# Side-chain replacements in a minibinder against a PepSY domain-containing protein

The starting design was a 91-residue, three-helix minibinder, modelled with its first two helices against a PepSY domain-containing protein from Actinomycetes. All structures and judgments of binding here came from computation rather than experiment.

Target sequence: MSAAIKTVALACATIAWLTGCGADSGDSTATSSSATTSKPHSNWTRPAAPPDPQTLLHAGSVAVAAVPNGTLTLIRSQETGSWRVLVATNDGTNQSMDVSDDGVTLMVGPTPANQSDSDKAQTRARVQAAKVDYRAAAEKILATIAGASISELSLGDSNGTTAWQAVAWDSYIVEHRVTIDAVSGVVIANKQV

Starting binder: SEELEDMFSVMEEMTEYLLWALDVIYKKAVKNGDAEAFKKRAKQIIDQYEAFLRKEYGDVEGAEEYIEEFREYLEELAQEYLEMVIEELNQ

The two are predicted to dock like this:
Amino acid sequence: MSAAIKTVALACATIAWLTGCGADSGDSTATSSSATTSKPHSNWTRPAAPPDPQTLLHAGSVAVAAVPNGTLTLIRSQETGSWRVLVATNDGTNQSMDVSDDGVTLMVGPTPANQSDSDKAQTRARVQAAKVDYRAAAEKILATIAGASISELSLGDSNGTTAWQAVAWDSYIVEHRVTIDAVSGVVIANKQV
Amino acid sequence: SEELEDMFSVMEEMTEYLLWALDVIYKKAVKNGDAEAFKKRAKQIIDQYEAFLRKEYGDVEGAEEYIEEFREYLEELAQEYLEMVIEELNQ
């Protein structure tokens, strides 16, 4: 192993033995250093840490409260830790918001998304067809995958059916792509990636 | 070369993430009594890292030997954690 690789390896291995499996190193390094170490040329991006399962529902609640008569159509964890949320108004306009990582503070928006009339009509159709809201979909995912967290949940179409589509992570950090029928609430796909 | 320096920077980030992931998986495997789940998941992560490095840097002069050495290093880290899982389960 080259001196550069061995130097990194020795430091990390020493921390792991002293602190019991590198929890301190992994925790502080994985979260805080993403902006500083591989500045110009890294083609590899660190996989996002799975978000806290409780904060998705809090962030969704904050965003929905900010849009009168709104229906949540997308919630996604961002690399900054914040939540991007889309909440549709009655005319099908998605209102875009960012909510803080703990799901408490509305940081940005509501700001109308840039949509064609066709996109707005499609959003209206999906919202009208769905009988399962984002909260029920999230709860179904958490009940289906033990110890799961959800990094993305969005209302879309799957094979001509209105469906919730999710990116979830199990307790072994395995990514699942989950599809839930937005009318019946049945899980119609759960693929490990 | 500049490509090798880029590769080493990526390897450093991969190592930091892997140590975090091994700790998470270790705790879960001990709780579930399942050393085989730890072994399988750790191998999957290491396989993904090797595949990425070969795709991005496989044509770079000198990179292949470093990639092989790096994989061996990651396997040693995972093996140390696996032994700790097994020790905890034998308690």
């Amino acid at each position: 192993m080259s001196a550069a690789i061995k130097t990194v390896a020795l430091a990390c291995a020493t921390i792991a033995w002293l602190t019991g499996c590198g929890a301190d190193s992994g925790d502080s390094t994985a979260t805080s250093s993403s902006a500083t170490t591989s500045k110009p040329h890294s083609n590899w991006t660190r996989p996002a840490a799975p978000p806290d399962p409780q904060t998705l529902l809090h962030a969704g609640s904050v965003a929905v409260a900010a849009v009168p008569n709104g229906t949540l159509t997308l919630i996604r964890s961002q690399e900054t830790g914040s939540w991007r949320v889309l909440v549709a108004t009655n005319d099908g306009t998605n209102q875009s918001m960012d909510v803080s990582d703990d799901g408490v503070t509305l940081m940005v928006g509501p700001t109308p998304a840039n949509q064609s009339d066709s996109d707005k009509a499609q959003t209206r159709a999906r919202v009208q067809a769905a009988k399962v809201d984002y909260r029920a979909a999230a709860e179904k995912i958490l009940a289906t995958i033990a110890g799961a967290s959800i990094s993305e949940l969005s209302l879309g179409d799957s094979n001509g059916t209105t469906a919730w589509q999710a990116v979830a992570w199990d307790s072994y950090i395995v990514e699942h792509r989950v599809t839930i029928d937005a009318v019946s609430g049945v899980v119609i796909a759960n693929k490990q990636v | 070369s500049e490509e090798l320096e880029d590769m080493f920077s990526v390897m450093e980030e991969m190592t930091e993430y892997l140590l975090w992931a091994l700790d998470v998986i270790y705790k879960k495997a001990v709780k579930n009594g399942d050393a085989e789940a730890f072994k399988k998941r750790a191998k999957q992560i290491i396989d993904q890292y090797e595949a990425f490095l070969r795709k991005e840097y496989g044509d770079v002069e000198g990179a292949e030997e470093y990639i092989e050495e790096f994989r061996e290093y990651l396997e040693e880290l995972a093996q140390e954690y696996l032994e700790m899982v097994i020790e905890e389960l034998n308690q």

Binder Val10, Glu13, Met14, Tyr49 and Phe52 gathered around target Trp44, in a loop whose next stretch lay against binder Tyr17 and Trp20. The far end of helix 1 and the beginning of helix 2 met target Ser171 through Val174, while binder Thr15 touched Cys12 in a target helix. Each round modified the incumbent, the best design up to that point.

1. Tyr17Met + Glu69His + Phe70Leu came out behind the starting design in the prediction. Binder Tyr17 had rested on target Arg46 and Pro47, whereas the two helix 3 residues had no steady contact. Losing the aromatic ring was a plausible cause, but the variant could not be placed reliably.

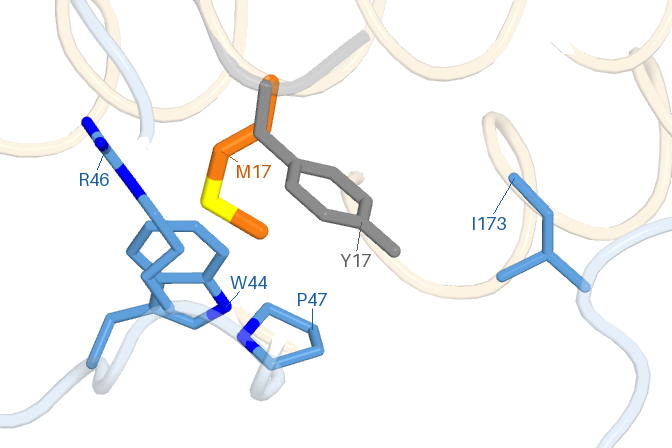
Tyr17Met is overlaid on the earlier pose near target Trp44, Arg46 and Pro47, with the old side chain gray, the new one orange and target residues blue. Throughout, dashed lines are the polar contacts of just the one model drawn; the description keeps to bonds found in a majority of the models.

2. Asp6His left the prediction about level, and the incumbent stayed. In helix 1, the aspartate had touched target His41 and hydrogen-bonded to the Ser42 backbone. In a shifted pose, histidine lay against target Pro40 and binder Tyr17 reached target Trp44, apparently an even exchange.

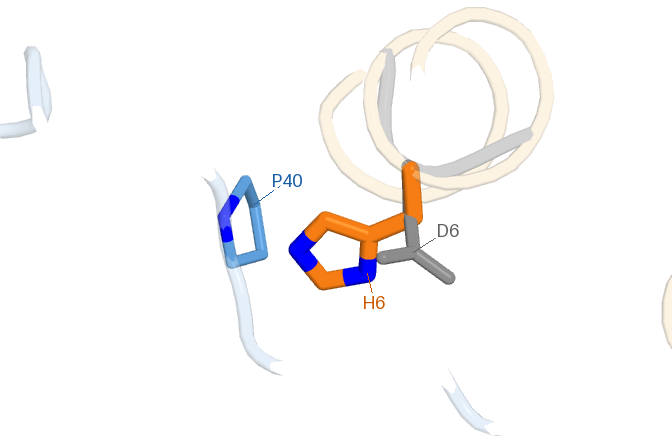
Asp6His is shown beside target Pro40, with the old binder laid onto the new pose.

3. Arg41Tyr + Phe52Thr was a predicted loss. In helix 2, Arg41 had hydrogen-bonded to the backbone of target Tyr172 and Ile173, and Phe52 had covered target Asn43 and Trp44. No dependable pose emerged, and removing either the arginine's donor groups or the phenyl ring could have been responsible.

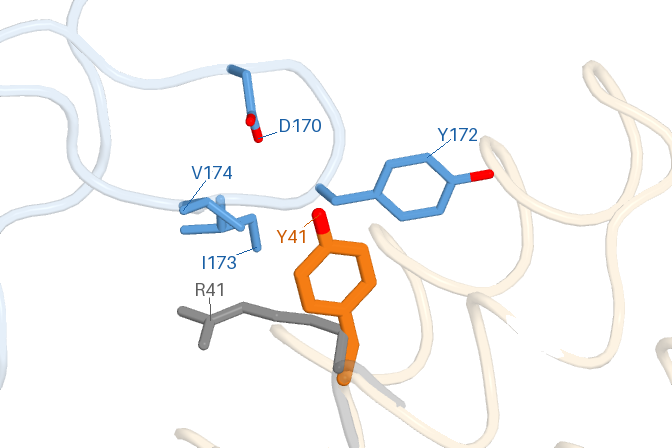
Arg41Tyr is overlaid on the earlier pose beside target Tyr172, Ile173 and Val174.

4. Glu12Tyr + Ala29Tyr was computed to be unfavorable. These helix 1 positions had contributed little contact, with only Ala29 grazing target Tyr172. A bulky ring might have crowded that spot, although the variant's uncertain placement left the cause open.

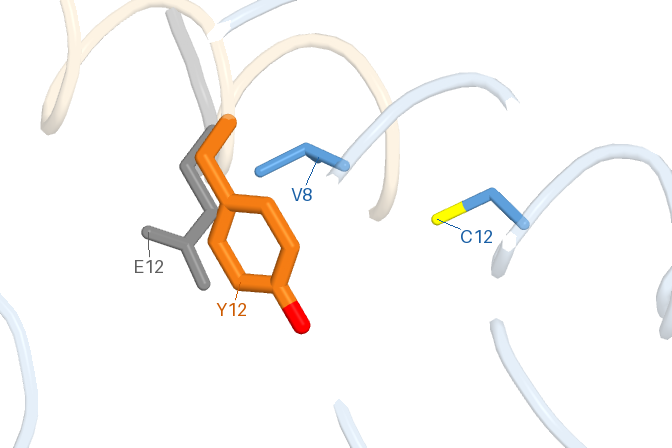
Glu12Tyr is overlaid on the earlier pose near target Val8 and Cys12.

5. Phe8Tyr + Arg41His + Leu77Phe fell behind in the prediction. Of these binder positions, only 41 had steadily engaged the target, and the variant found no clear pose. Histidine may have been too short to reach the target backbone, but as in round 3, the arginine replacement was not tested alone.

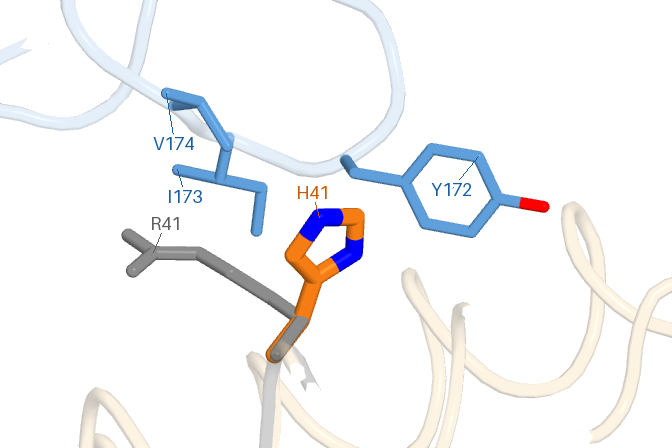
Arg41His is overlaid on the earlier pose near target Tyr172, Ile173 and Val174.

6. Tyr17Leu + Lys28Tyr + Leu77Tyr gave a predicted loss. It removed the binder ring lying on target Arg46 and Pro47, along with the helix 1 lysine that hydrogen-bonded to target Ser171. Either could have mattered, and no trustworthy pose was available to distinguish them. The starting design remained the incumbent.

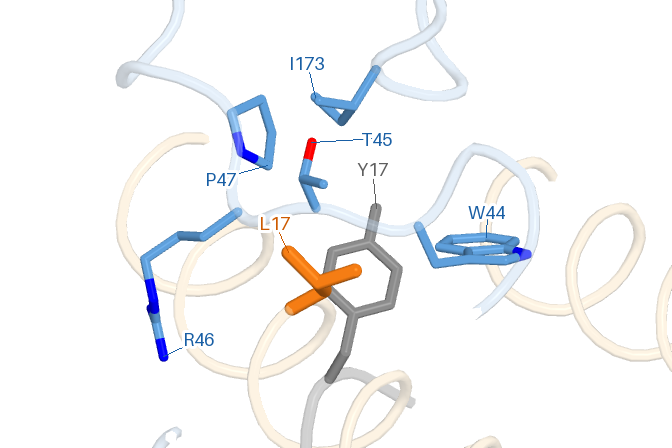
Tyr17Leu is shown with target Trp44, Arg46 and Pro47.

7. Thr15Ile + Ala37Arg came out ahead in the prediction and became the incumbent. In helix 1, isoleucine kept threonine's contact with target Cys12 and added Val8, while the pose shifted to bring binder Phe8 onto target Ala4 and Val8. In helix 2, Arg37 lay against target Tyr172, as alanine had. A better hydrophobic match to the target helix seemed likely, though neither replacement was isolated.

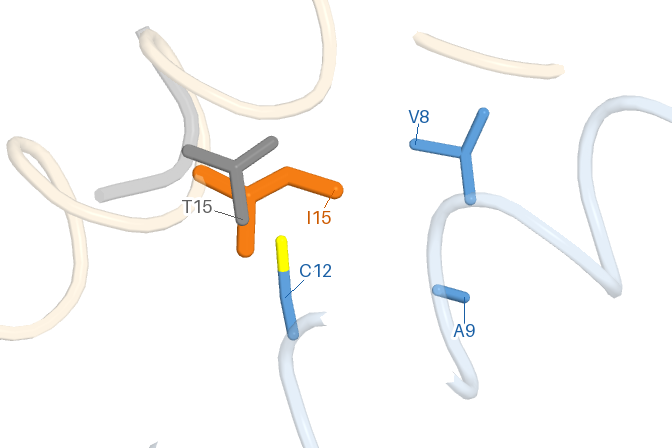
Thr15Ile is shown with target Val8, Ala9 and Cys12.

8. Ala29Ser produced a large predicted loss. The alanine had only brushed target Tyr172, yet the serine variant could not be positioned with confidence. So slight a contact did not explain the result; serine's polarity or weaker helix preference may have contributed.

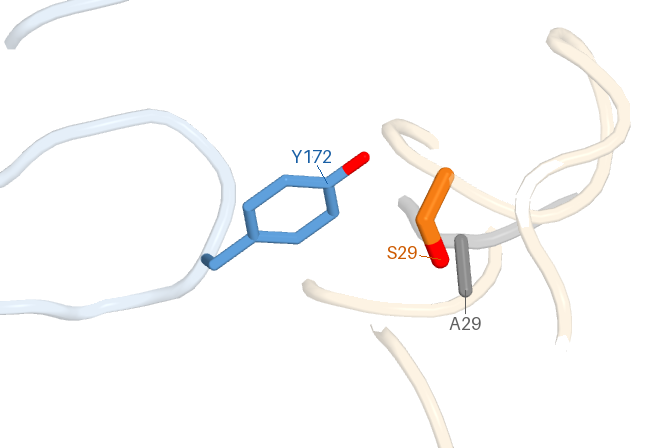
Ala29Ser is shown beside target Tyr172.

9. Lys28Ala was computed to be favorable and was carried forward. In the incumbent, the lysine lay against target Ser171 and Tyr172 without its original hydrogen bond. Alanine preserved that packing and added a hydrogen bond from its backbone to target Tyr172, suggesting that a small side chain let the helix sit more snugly against the loop.

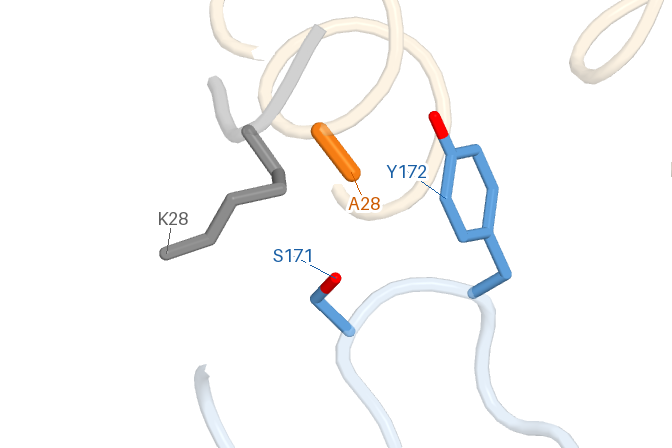
Lys28Ala is shown with target Ser171 and Tyr172.

10. Phe8Trp + Ala28Ser + Tyr66His made little predicted difference and was not kept. Binder Ser28 added a hydrogen bond to the target Ser171 backbone. However, the pose shifted, and binder positions 8 and 66, the latter in helix 3, lost their hold on the target's N-terminal segment. Binder Met11, Glu12 and Ile15 also lost contacts there, so opposing effects may have cancelled.

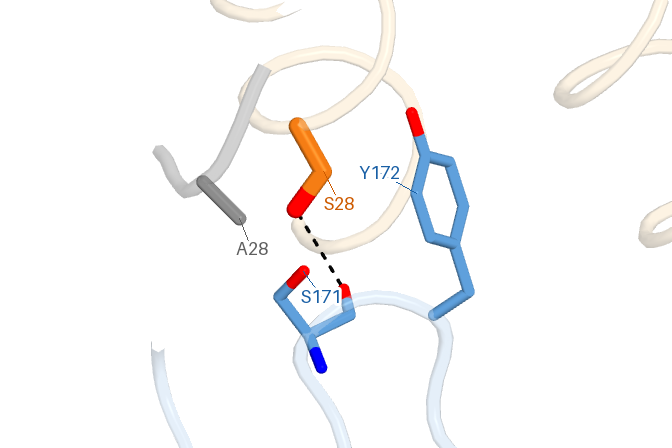
Ala28Ser is shown with target Ser171 and Tyr172.

11. Asp6Glu + Asn32Asp + Tyr49Leu brought a predicted gain and became the incumbent. The longer Glu6 exchanged packing on target His41 for a hydrogen bond to Asn43. Asp32, in helix 1, retained a hydrogen bond to target Tyr172 and added packing, while Leu49, in helix 2, maintained contact with target Trp44. Binder Tyr17 also reached that tryptophan, and the binder Ala29 backbone hydrogen-bonded to target Tyr172. Both loops appeared better held, but no single replacement could be credited.

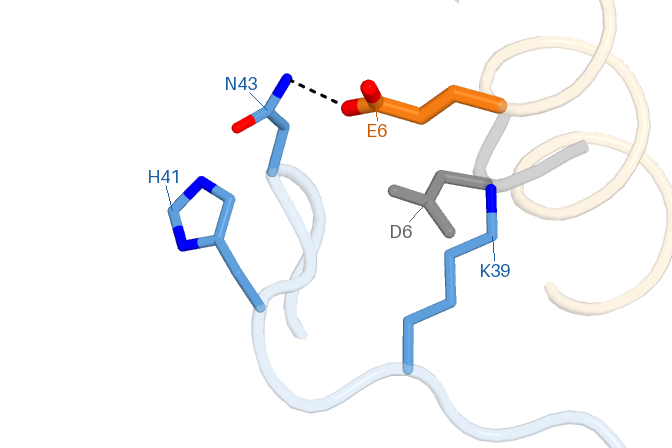
Asp6Glu is shown with target Lys39, His41 and Asn43.

12. Glu16Met + Tyr17Arg came out behind in the prediction. In helix 1, Met16 turned glancing contacts with target Cys12 and Ile15 into packing. Binder Arg17 hydrogen-bonded to the target Pro47 backbone but gave up Trp44 and Arg46, and in the shifted pose binder Glu6 lost its bond to target Asn43. A positive charge may have suited the neighborhood of target Arg46 less well than an aromatic ring.

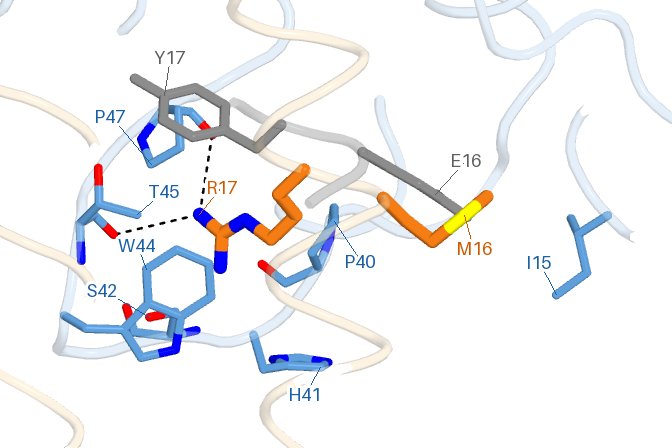
Glu16Met + Tyr17Arg is shown with target Ile15, Trp44 and Pro47.

13. Trp20Phe + Ala21Arg + Val24Lys was computed to be strongly unfavorable. Binder Trp20 had spanned target Ala49, Pro50 and Ile173, whereas phenylalanine reached only Ala49. The new arginine and lysine in helix 1 both touched target Ile173, but binder Ile25 no longer did. Reduced ring area and charges beside a hydrophobic residue were both plausible costs.

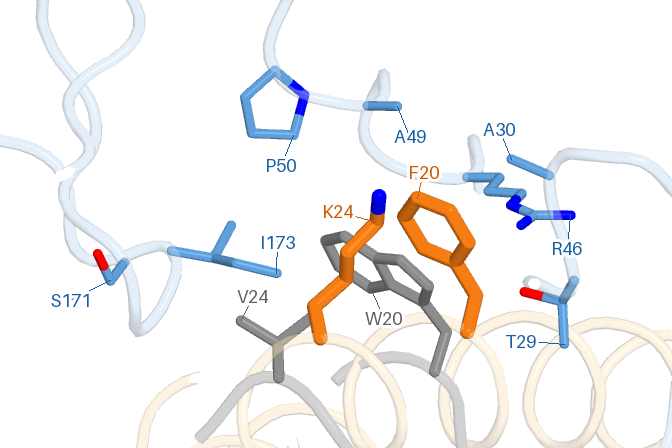
Trp20Phe + Val24Lys is shown with target Ala49, Pro50 and Ile173.

14. With Glu5Gln, the prediction was essentially unchanged, and the incumbent stood. Neither side chain at this helix 1 position steadily touched the target, which probably explained why the charge mattered little.

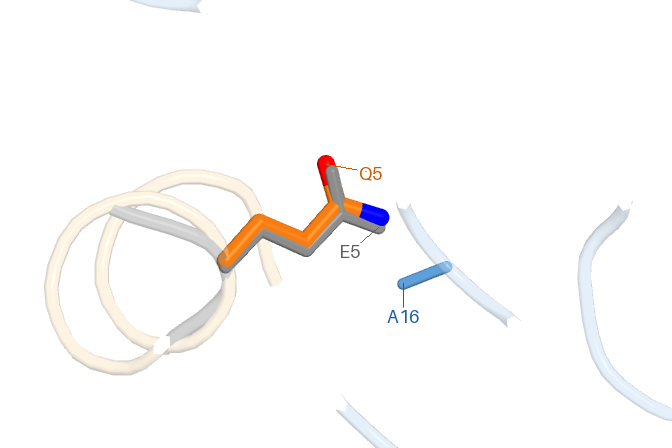
Glu5Gln is shown with target Ala16, with the old binder laid onto the new pose.

15. Glu13Val + Ala28Thr + Tyr73Trp fell far behind in the prediction. Binder Val13 kept target Trp44 and added Arg46, while Thr28 traded the backbone hydrogen bond to target Tyr172 for a bond to the Ser171 backbone. In helix 3, Trp73 lost tyrosine's contacts with target Met1 and Ala9. The pose shifted, separating binder Phe8 from the target helix and binder Glu6 from target Asn43. The damage appeared widespread and could not be assigned to one replacement.

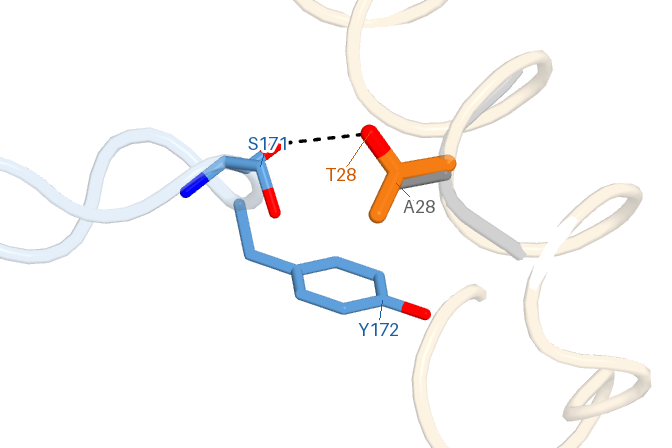
Ala28Thr is shown with target Ser171 and Tyr172, with the old binder laid onto the new pose.

16. Tyr17Asp was a predicted loss. Aspartate formed a salt bridge with target Arg46 but left Pro47. As the pose shifted, binder Ile45 and Gln48 met target Trp44 while binder Val10 and Glu13 withdrew from it, and the hydrogen bond to target Asn43 disappeared. The charge pair apparently could not compensate for the ring's broad packing.

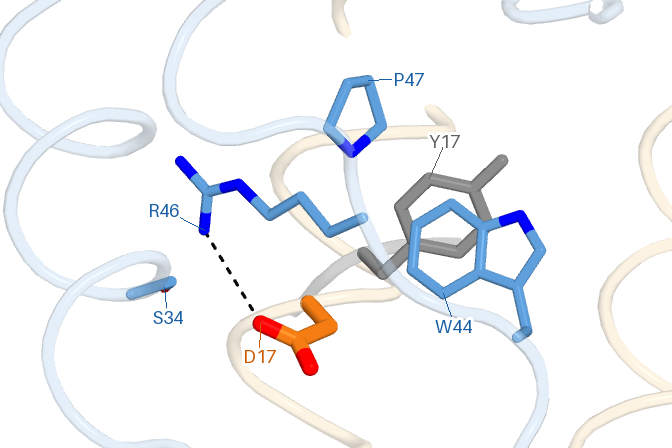
Tyr17Asp is shown with target Trp44, Arg46 and Pro47.

17. Trp20Met was computed to be unfavorable. The indole's contacts with target Ala49, Pro50 and Ile173 gave way to a marginal touch on Arg46 in a shifted pose. Together with round 13, this suggested that bridging these target segments called for a large, rigid ring.

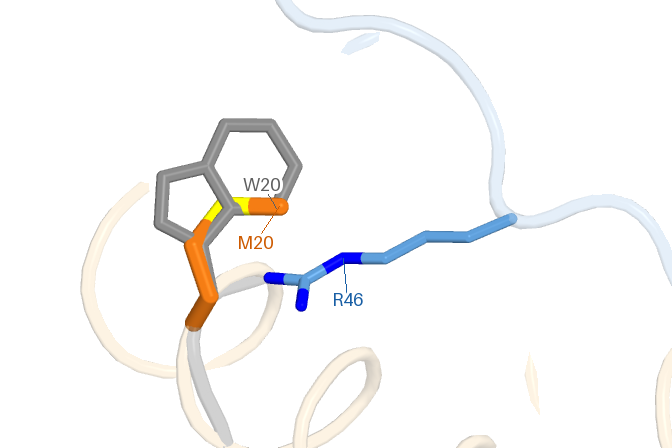
Trp20Met is shown near target Arg46, with the old binder laid onto the new pose.

The best design overall was the incumbent from round 11, which carried Asp6Glu + Thr15Ile + Lys28Ala + Asn32Asp + Ala37Arg + Tyr49Leu. It came out far ahead of the start in the prediction, with a confidently modelled interface.

Final binder: SEELEEMFSVMEEMIEYLLWALDVIYKAAVKDGDAERFKKRAKQIIDQLEAFLRKEYGDVEGAEEYIEEFREYLEELAQEYLEMVIEELNQ

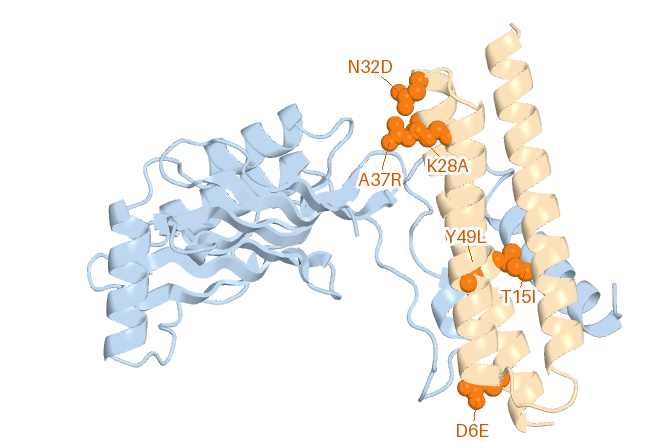
The final complex is shown with the target pale blue, the binder pale orange and side chains that differ from the start as orange spheres.

The predictions favored a binder that held three target regions together. Around target Trp44, they favored nonpolar side chains at binder positions 10, 14, 49 and 52, with Glu6 reaching target Asn43. Binder Tyr17 and Trp20 supplied broad aromatic surfaces along this loop, and each was supported by a single-replacement comparison.

Around target Tyr172, the favored binder had alanines at 28 and 29, hydrophobic Val24 and Ile25, packing from Arg37, and hydrogen bonds from Asp32 and Arg41. Along the target's N-terminal segment, it presented Phe8, Met11, Ile15, Tyr66 and Tyr73 to a largely nonpolar surface. Apart from the alanines, these preferences rested on modelled contacts or combined replacements and were less certain.

The predictions argued against giving up the rings at binder positions 17 and 20 or placing serine at 29, and more tentatively against replacing binder Arg41 or putting positive charges beside target Ile173. A new hydrogen bond or salt bridge brought no predicted gain when the pose shifted and established packing was lost.